# Side-chain swaps in a minibinder against a putative viral primase

The target, a putative primase from a viral metagenome, or possibly one domain of it: MTIMSDYKSIEVQERLAGRYDLRLISRNKNEVLYKCKCPFHKADNGALTLAVMFISDFVHCYQCNYTSDLDTFFERVTAILYSKQTKGAKP

The starting minibinder, 87 residues long: MSEEVEKVIEGAIEVFRKKKRGELSEEDEEEERKVISALLDLIHEKLRERNPELYRKGLILVAQLLAPPPPIDEEEFKSLLKKVLEA

Predicted starting complex, target first:
């Protein structure tokens, strides 16, 4: 159970999708699947290679094989965005 | 194995082949979406509580099927798909 967010809430899902530019692929009774650009590698043509599954609490990039839960993913994405804003971090 | 599961397996293999060949049409995109939705339902219903390790492999398999083209070969895809859905 995440303390910060209720990932099963549609409002939370849509807010995160807008904030992190996630594209909805499928929503059914058992899963909510989004896609986005992987922030951990550069894909040709800006391909959306990273799957985000809000009910399963699962994130996976089919190109670089990044795998994590949602808390870890959003924490890392936030850190990357912060480092770009401050120019303080190295890749 | 139920007739429903067999149809989902057959549909997923057909989508996989079309994506490998670069032959996925606009009509096929709707079929792809239906197959993805059906796979997620089956993986969740059959495996989430019973076999969490295999469940996660199923989720990875779905993510791989999203790729144009999928990053694994057809024999590996079919083997994993059947293992996941026939468990």
């Amino acid at each position: 159970m995440t303390i910060m967010s209720d990932y099963k809430s549609i409002e939370v899902q849509e807010r995160l999708a807008g904030r992190y530019d996630l594209r909805l692929i499928s929503r059914n009774k058992n899963e909510v699947l989004y896609k986005c650009k992987c922030p951990f590698h550069k894909a040709d043509n800006g391909a959306l290679t990273l799957a985000v599954m809000f009910i399963s609490d699962f994130v996976h990039c089919y190109q670089c094989n990044y795998t994590s839960d949602l808390d870890t993913f959003f924490e890392r994405v936030t850190a990357i965005l912060y480092s770009k804003q401050t120019k303080g971090a190295k890749p | 194995m139920s007739e429903e599961v067999e149809k989902v397996i057959e549909g997923a293999i057909e989508v996989f082949r079309k994506k490998k060949r670069g032959e996925l049409s606009e009509e096929d995109e709707e079929e792809e979406r239906k197959v993805i939705s059906a796979l997620l339902d089956l993986i969740h219903e059959k495996l989430r509580e019973r076999n969490p390790e295999l469940y996660r492999k199923g989720l990875i398999l779905v993510a791989q099927l999203l790729a144009p083209p999928p990053p694994i070969d057809e024999e590996e895809f079919k083997s994993l798909l059947k293992k996941v859905l026939e468990a």

The site lies mostly on the target's strands, where Leu33, Met53, Phe58 and His60 offer surfaces to pack against, alongside polar Asn28 and Glu31. Target loops add Asn30, Ile55, Ser56 and Tyr62. The binder meets this site with helix 2, which supplies most of the polar contacts, and helix 3, which supplies much of the packing.

The structures and outcomes here are all computational: a prediction, not an experiment, decides how each design fares. Each design is made from the running best, initially the starting sequence, and compared with it.

## 1. L59F

With L59F in helix 3, the binder is predicted to bind more weakly. Leu59 rests against target Met53 and Phe58. Phenylalanine keeps those partners and reaches target Ser56, while binder Val62 now meets Met53. However, binder Arg48 loses its hydrogen bond to the backbone of target Ile55. The larger ring may shift the helices enough to outweigh the added packing.

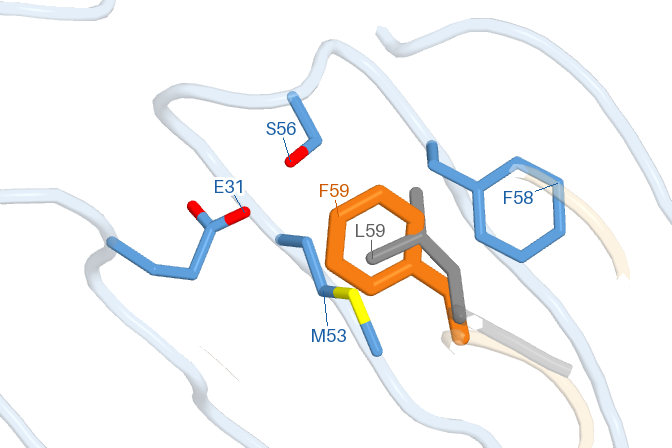
L59F beside target Glu31, Met53, Ser56 and Phe58, with the old side chain gray, the new one orange and target residues blue. Throughout, dashed lines are the polar contacts of just the one model drawn; the text goes by what most predictions agree on, which may be fewer bonds.

## 2. R56A and A63Q

Combining R56A and A63Q in helix 3 makes predicted affinity far lower. In the running best, Arg56 lies against target Phe58, and Ala63 just grazes target Ala51, His60 and Tyr62. The new design cannot be placed reliably on the target. Lost arginine packing, crowding by glutamine or both could be responsible.

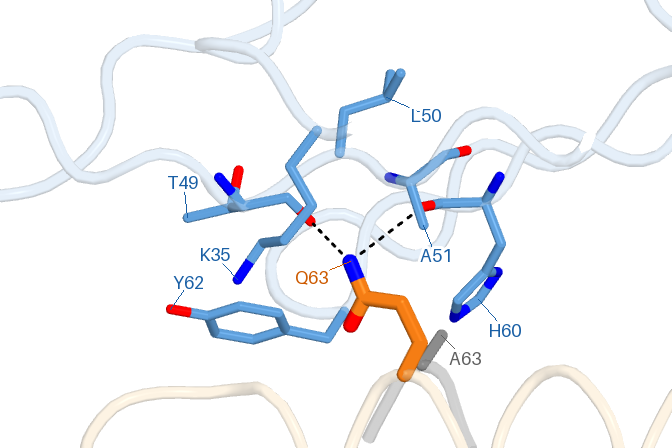
A63Q with nearby target residues, including Ala51, His60 and Tyr62.

## 3. A67L

The swap A67L, in the loop after helix 3, makes the modelled interface deteriorate sharply. Alanine's methyl group sits against target Tyr62, whereas with leucine no dependable bound arrangement emerges. Both side chains are hydrophobic, so the likely problem is too little room for a larger one.

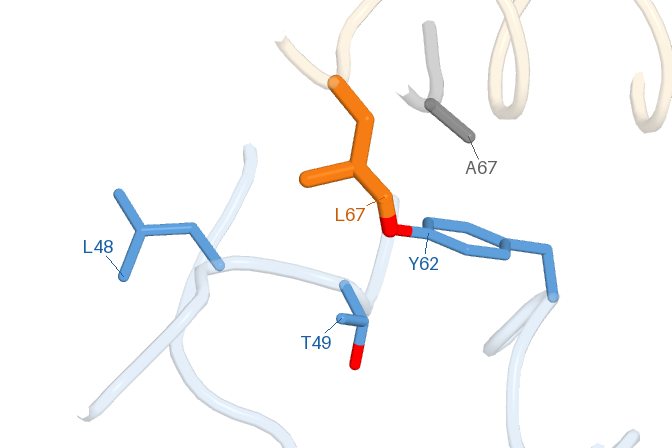
A67L near target Leu48, Thr49 and Tyr62.

## 4. Y55R and A67L

This design pairs Y55R in helix 3 with A67L and is predicted to bind far more weakly. The swaps replace a tyrosine that hydrogen-bonds to target Ser56 and the alanine against target Tyr62, leaving the binder's placement uncertain. Since A67L does comparable harm alone, little can be learned about arginine except that it offers no rescue.

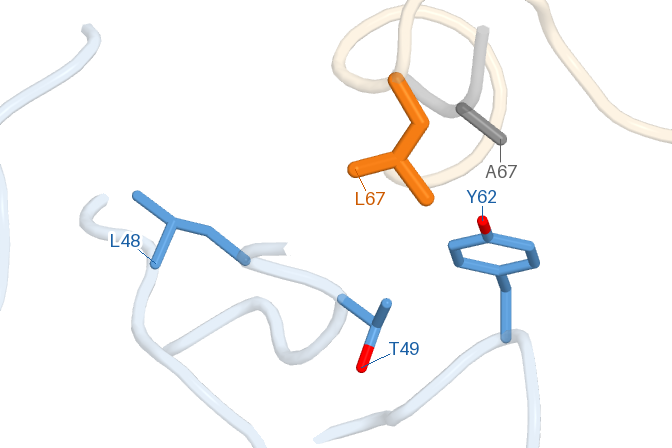
The A67L swap of this pair, with target Leu48, Thr49 and Tyr62.

## 5. Y55F and P68A

Predicted affinity is higher with Y55F in helix 3 and P68A in the following loop. Lacking tyrosine's hydroxyl, Phe55 packs against target Ser56 instead of hydrogen-bonding to it. Pro68 only brushes target Tyr62, and Ala68 has no lasting contact. Binder His44 also gains packing against target Glu31. A better-seated ring or a less constrained loop could explain the gain. Both swaps enter the running best.

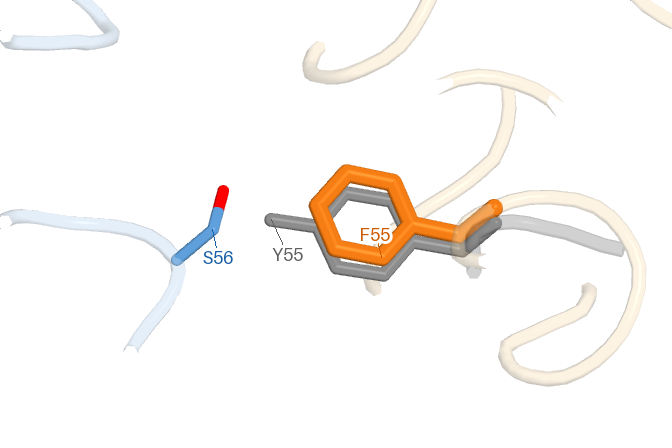
Y55F next to target Ser56.

## 6. D41E and Q64V

The modelled interface deteriorates when D41E in helix 2 joins Q64V in helix 3. Asp41 hydrogen-bonds to target Asn28 and Asn30, but Glu41 merely skims target Lys29 and Asn30. Val64 gives up glutamine's faint contact with target Tyr62, while binder Val62 gains packing against target Met53. Glutamate keeps the charge but may be too long for the asparagines, though the valine could also contribute.

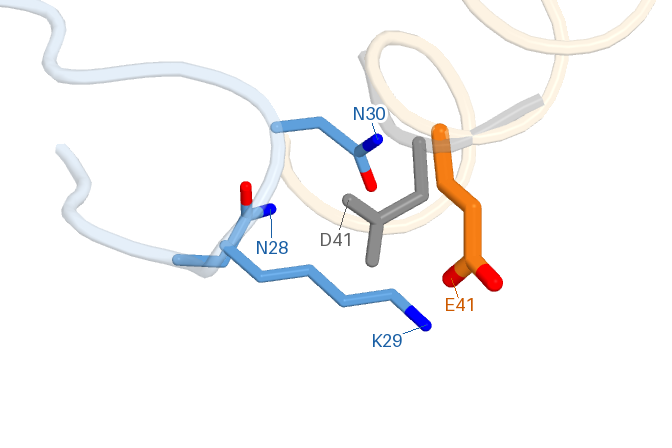
D41E beside target Asn28, Lys29 and Asn30.

## 7. L40F and R48Q

Two helix 2 swaps, L40F and R48Q, give much lower predicted affinity. Phe40 retains leucine's packing against target Glu31 and Leu33 and adds Met53, while Gln48 loses arginine's light touch on target Ile55 and Ser56. Elsewhere, binder Leu66 meets target Lys35, but binder His44 stops packing against Glu31. The ring may displace its neighbours, although neither swap is tested alone.

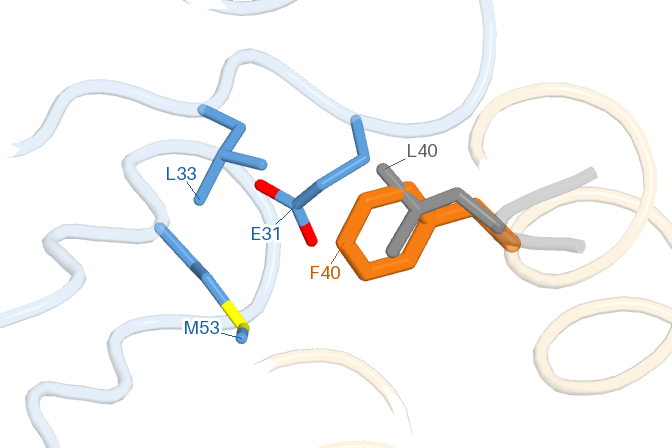
L40F among target Glu31, Leu33 and Met53.

## 8. L59F and A67I

Carrying L59F in helix 3 and A67I in the loop, the binder is predicted to bind much more weakly. Leu59 normally covers target Met53 and Phe58, and Ala67 meets target Tyr62; the new complex is too uncertain to read contacts from. L59F is already unfavourable alone, and isoleucine plausibly crowds position 67 as leucine seems to.

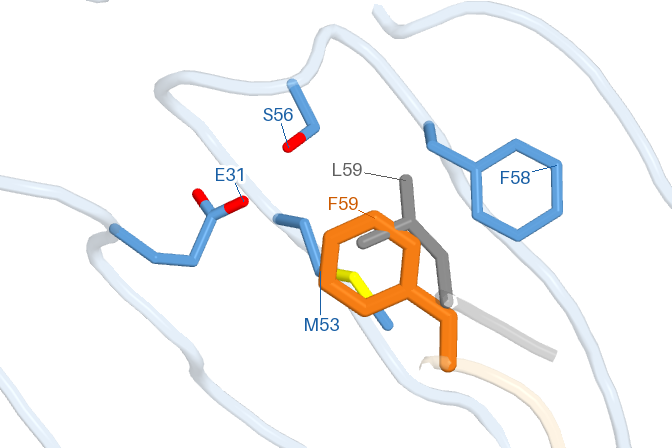
The L59F swap of this pair, with target Glu31, Met53, Ser56 and Phe58.

## 9. L40W and F55Y

Next come L40W in helix 2 and the reversion F55Y in helix 3, and the modelled interface deteriorates greatly. Before the swaps, Leu40 lies against target Glu31 and Leu33, and Phe55 against target Ser56. Afterwards, there is no trustworthy binding position. Tyr55 is compatible with the starting complex, so bulky tryptophan is the likelier cause.

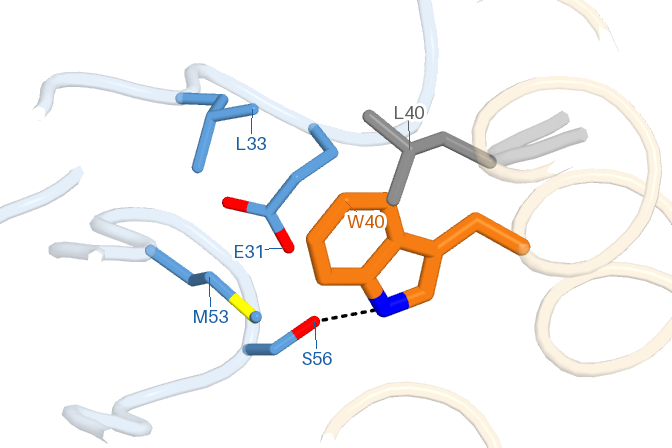
L40W with target Glu31, Leu33, Met53 and Ser56.

## 10. H44L and R48S

Predicted affinity is far lower after H44L and R48S in helix 2. His44 packs against target Asn30 and Glu31 and hydrogen-bonds to the Asn30 backbone, Glu31 and Ser56. Binder Arg48 only brushes target Ile55 and Ser56. The altered binder finds no convincing placement. Leucine's side chain cannot form hydrogen bonds, making the lost histidine network a plausible cause, though Ser48 may share the blame.

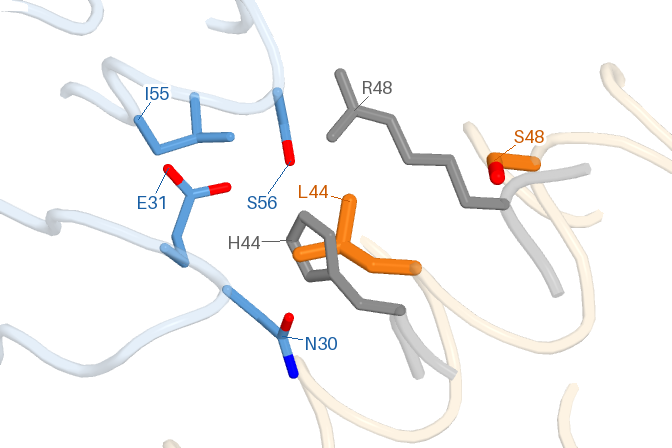
H44L and R48S near target Asn30, Glu31, Ile55 and Ser56.

## 11. H44N

With H44N alone in helix 2, the design is predicted to bind more weakly. Asn44 still leans on target Asn30 but loses histidine's hydrogen bonds and its packing against target Glu31. A new hydrogen bond from binder Glu45 to Asn30 does not make up the difference. Polarity alone seems insufficient here; the ring's reach and shape probably matter too.

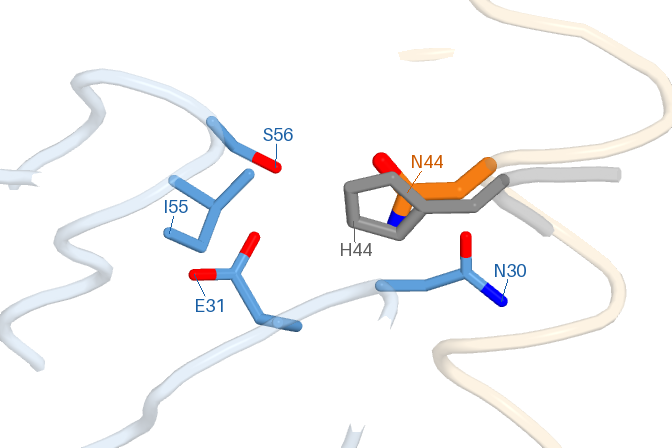
H44N with target Asn30, Glu31, Ile55 and Ser56.

## 12. K20N

The modelled interface improves with K20N in helix 1. Neither lysine nor asparagine keeps contact with the target. The swap removes a positive charge, but the contacts do not explain the gain. Asn20 is carried forward in the running best.

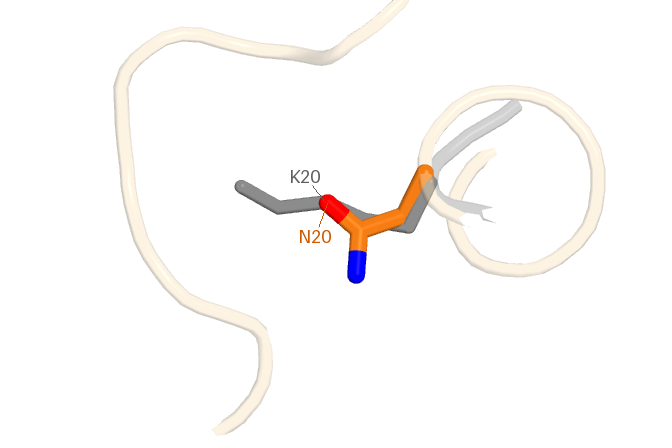
K20N, with no target residue close enough to draw.

## 13. L66A

Shortening a helix 3 side chain through L66A leaves predicted affinity much lower. In the current running best, Leu66 lightly touches target Ile25, Ala51 and Tyr62. Ala66 instead makes a backbone hydrogen bond to target Lys35, which also ends up near the like-charged binder Lys19. Binder Arg33 meets target Ser26, and binder Arg48 loses the hydrogen bond to the target Ile55 backbone that it makes in this running best. Such scattered changes suggest that leucine's bulk helps set the binder's orientation.

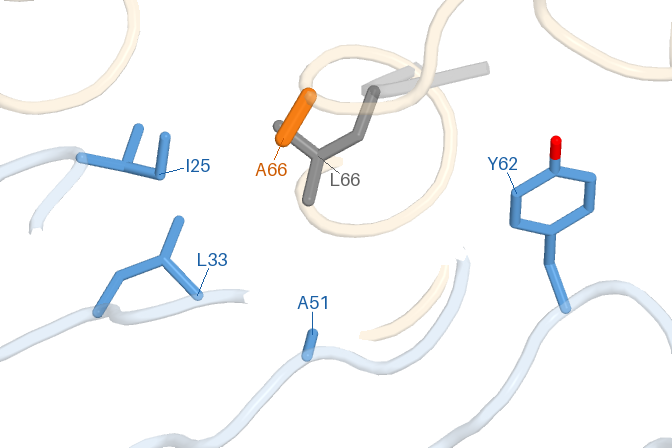
L66A among target Ile25, Leu33, Ala51 and Tyr62.

## 14. I36W and L40M

A design with I36W and L40M in helix 2 is predicted to bind far more weakly. Trp36 rests against target Ile25, as isoleucine does. Met40 keeps target Glu31 but trades Leu33 for Met53. Binder His44 loses its packing against Glu31, and binder Arg48 its hydrogen bond to the target Ile55 backbone. Either swap could be unseating the helix.

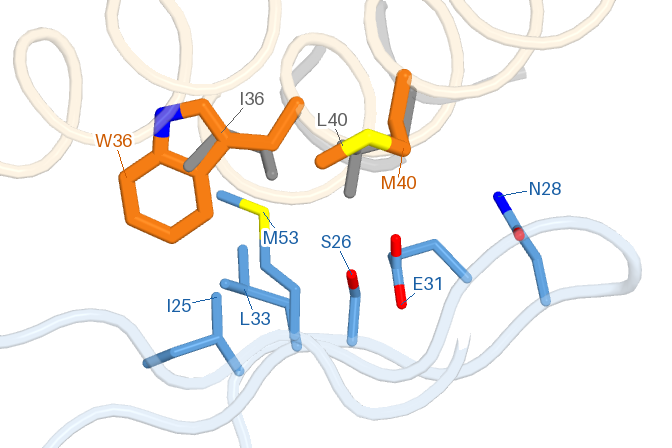
L40M and I36W with target residues including Ile25, Glu31, Leu33 and Met53.

## 15. E6R and R21K

The helix 1 swaps E6R and R21K leave predicted affinity about the same. One reverses a charge and the other preserves it, but neither position engages the target before or after, which fits the neutral result. The running best stays as it is.

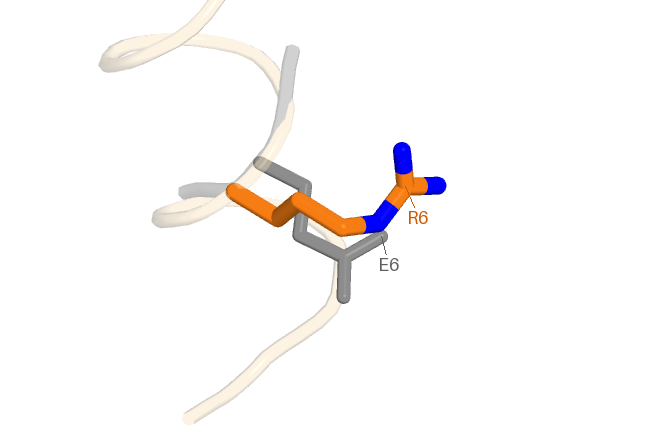
E6R, with no target residue near enough to show.

## 16. M1S and A63S

With M1S at the N-terminus and A63S in helix 3, the binder is predicted to bind more tightly. Position 1 has no stable target contact in either form. Where Ala63 only grazes target Ala51, His60 and Tyr62, Ser63 both packs against His60 and hydrogen-bonds to it. A hydroxyl added with little bulk is the likely benefit, although the pairing prevents firm attribution. Both swaps join the running best.

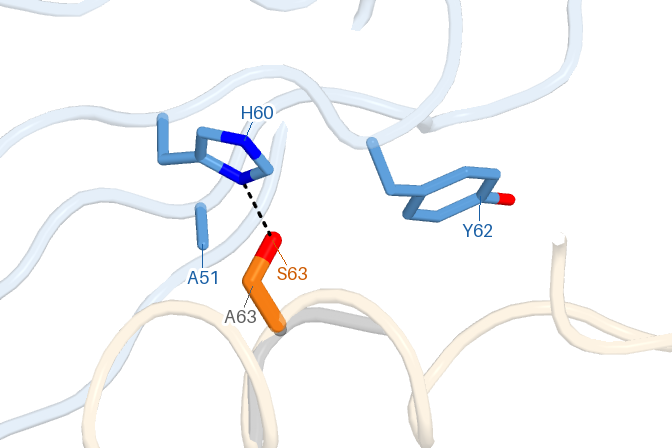
A63S beside target Ala51, His60 and Tyr62.

## 17. L59S and S63M

The modelled interface deteriorates severely with L59S and S63M in helix 3. Ser59 still meets target Met53 and Phe58, but offers them a small polar group in place of leucine's hydrocarbon. Met63 spreads over target Ala51, Met53, Phe58 and His60 while giving up the hydrogen bond, and binder Leu66 loses its packing against target Leu33. Broader contact apparently cannot offset poorer chemical matching at one or both positions.

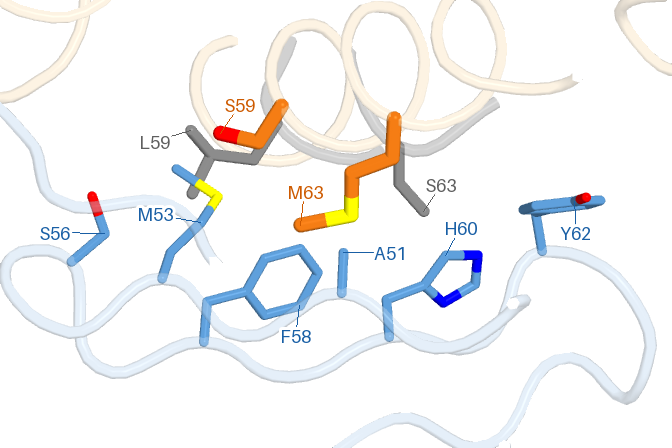
S63M and L59S with target residues including Ala51, Met53, Phe58 and His60.

## 18. P71D

Predicted affinity is far lower with P71D, in the loop after helix 3. Pro71 makes only glancing contact with target Tyr62, and Asp71 is similarly marginal against target Tyr62 and Gln63. These contacts do not account for so large a loss. Proline's rigidity may help shape the loop, or a negative charge may be unwelcome there.

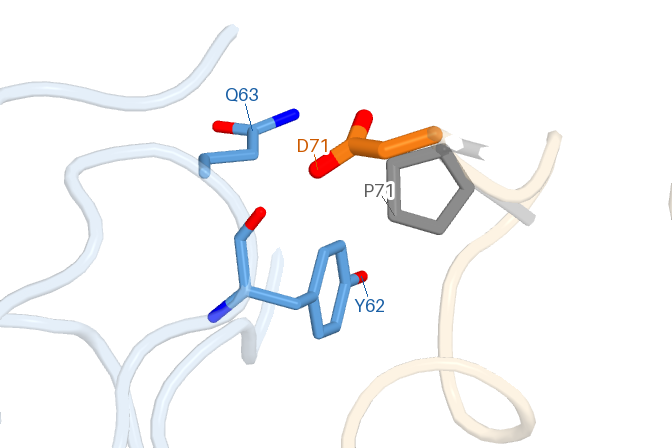
P71D near target Tyr62 and Gln63.

## The resulting binder

The overall best is design 16, which carries M1S, K20N, Y55F, A63S and P68A. It is predicted to bind far more tightly than the start, with a confidently modelled interface.

Its sequence: SSEEVEKVIEGAIEVFRKKNRGELSEEDEEEERKVISALLDLIHEKLRERNPELFRKGLILVSQLLAAPPPIDEEEFKSLLKKVLEA

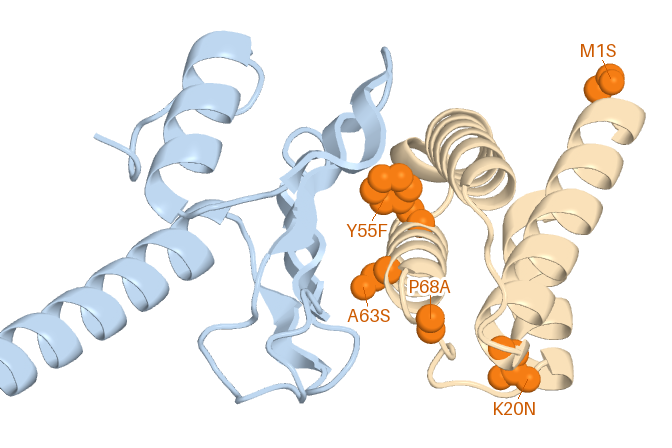
The whole final complex, with the target pale blue, the binder pale orange and side chains that differ from the start as orange spheres.

## What this target wants from a binder

Along binder helix 2, the predictions favour polar groups with the appropriate reach. Ser37 hydrogen-bonds to target Asn28, Asp41 to target Asn28 and Asn30, and His44 links target Asn30, Glu31 and Ser56. Leu40 supplies moderate hydrophobic bulk against target Glu31 and Leu33.

Along helix 3, they favour packing from Phe55 against target Ser56, from Arg56, Leu59 and Ile60 around target Phe58, and from Leu66 against target Leu33. Small residues suit the remaining contacts: Ser63 offers a hydroxyl to target His60, and Ala67 in the loop offers a methyl group to target Tyr62.

The clearest things to avoid come from single swaps in the binder: phenylalanine at 59, leucine at 67, asparagine at 44, alanine at 66 and aspartate at 71. Paired swaps argue more tentatively against aromatics or methionine at 40, glutamate at 41 and long side chains at 63. Overall, the predictions favour close fit and preserved hydrogen bonds over added bulk, even when that bulk touches more of the target.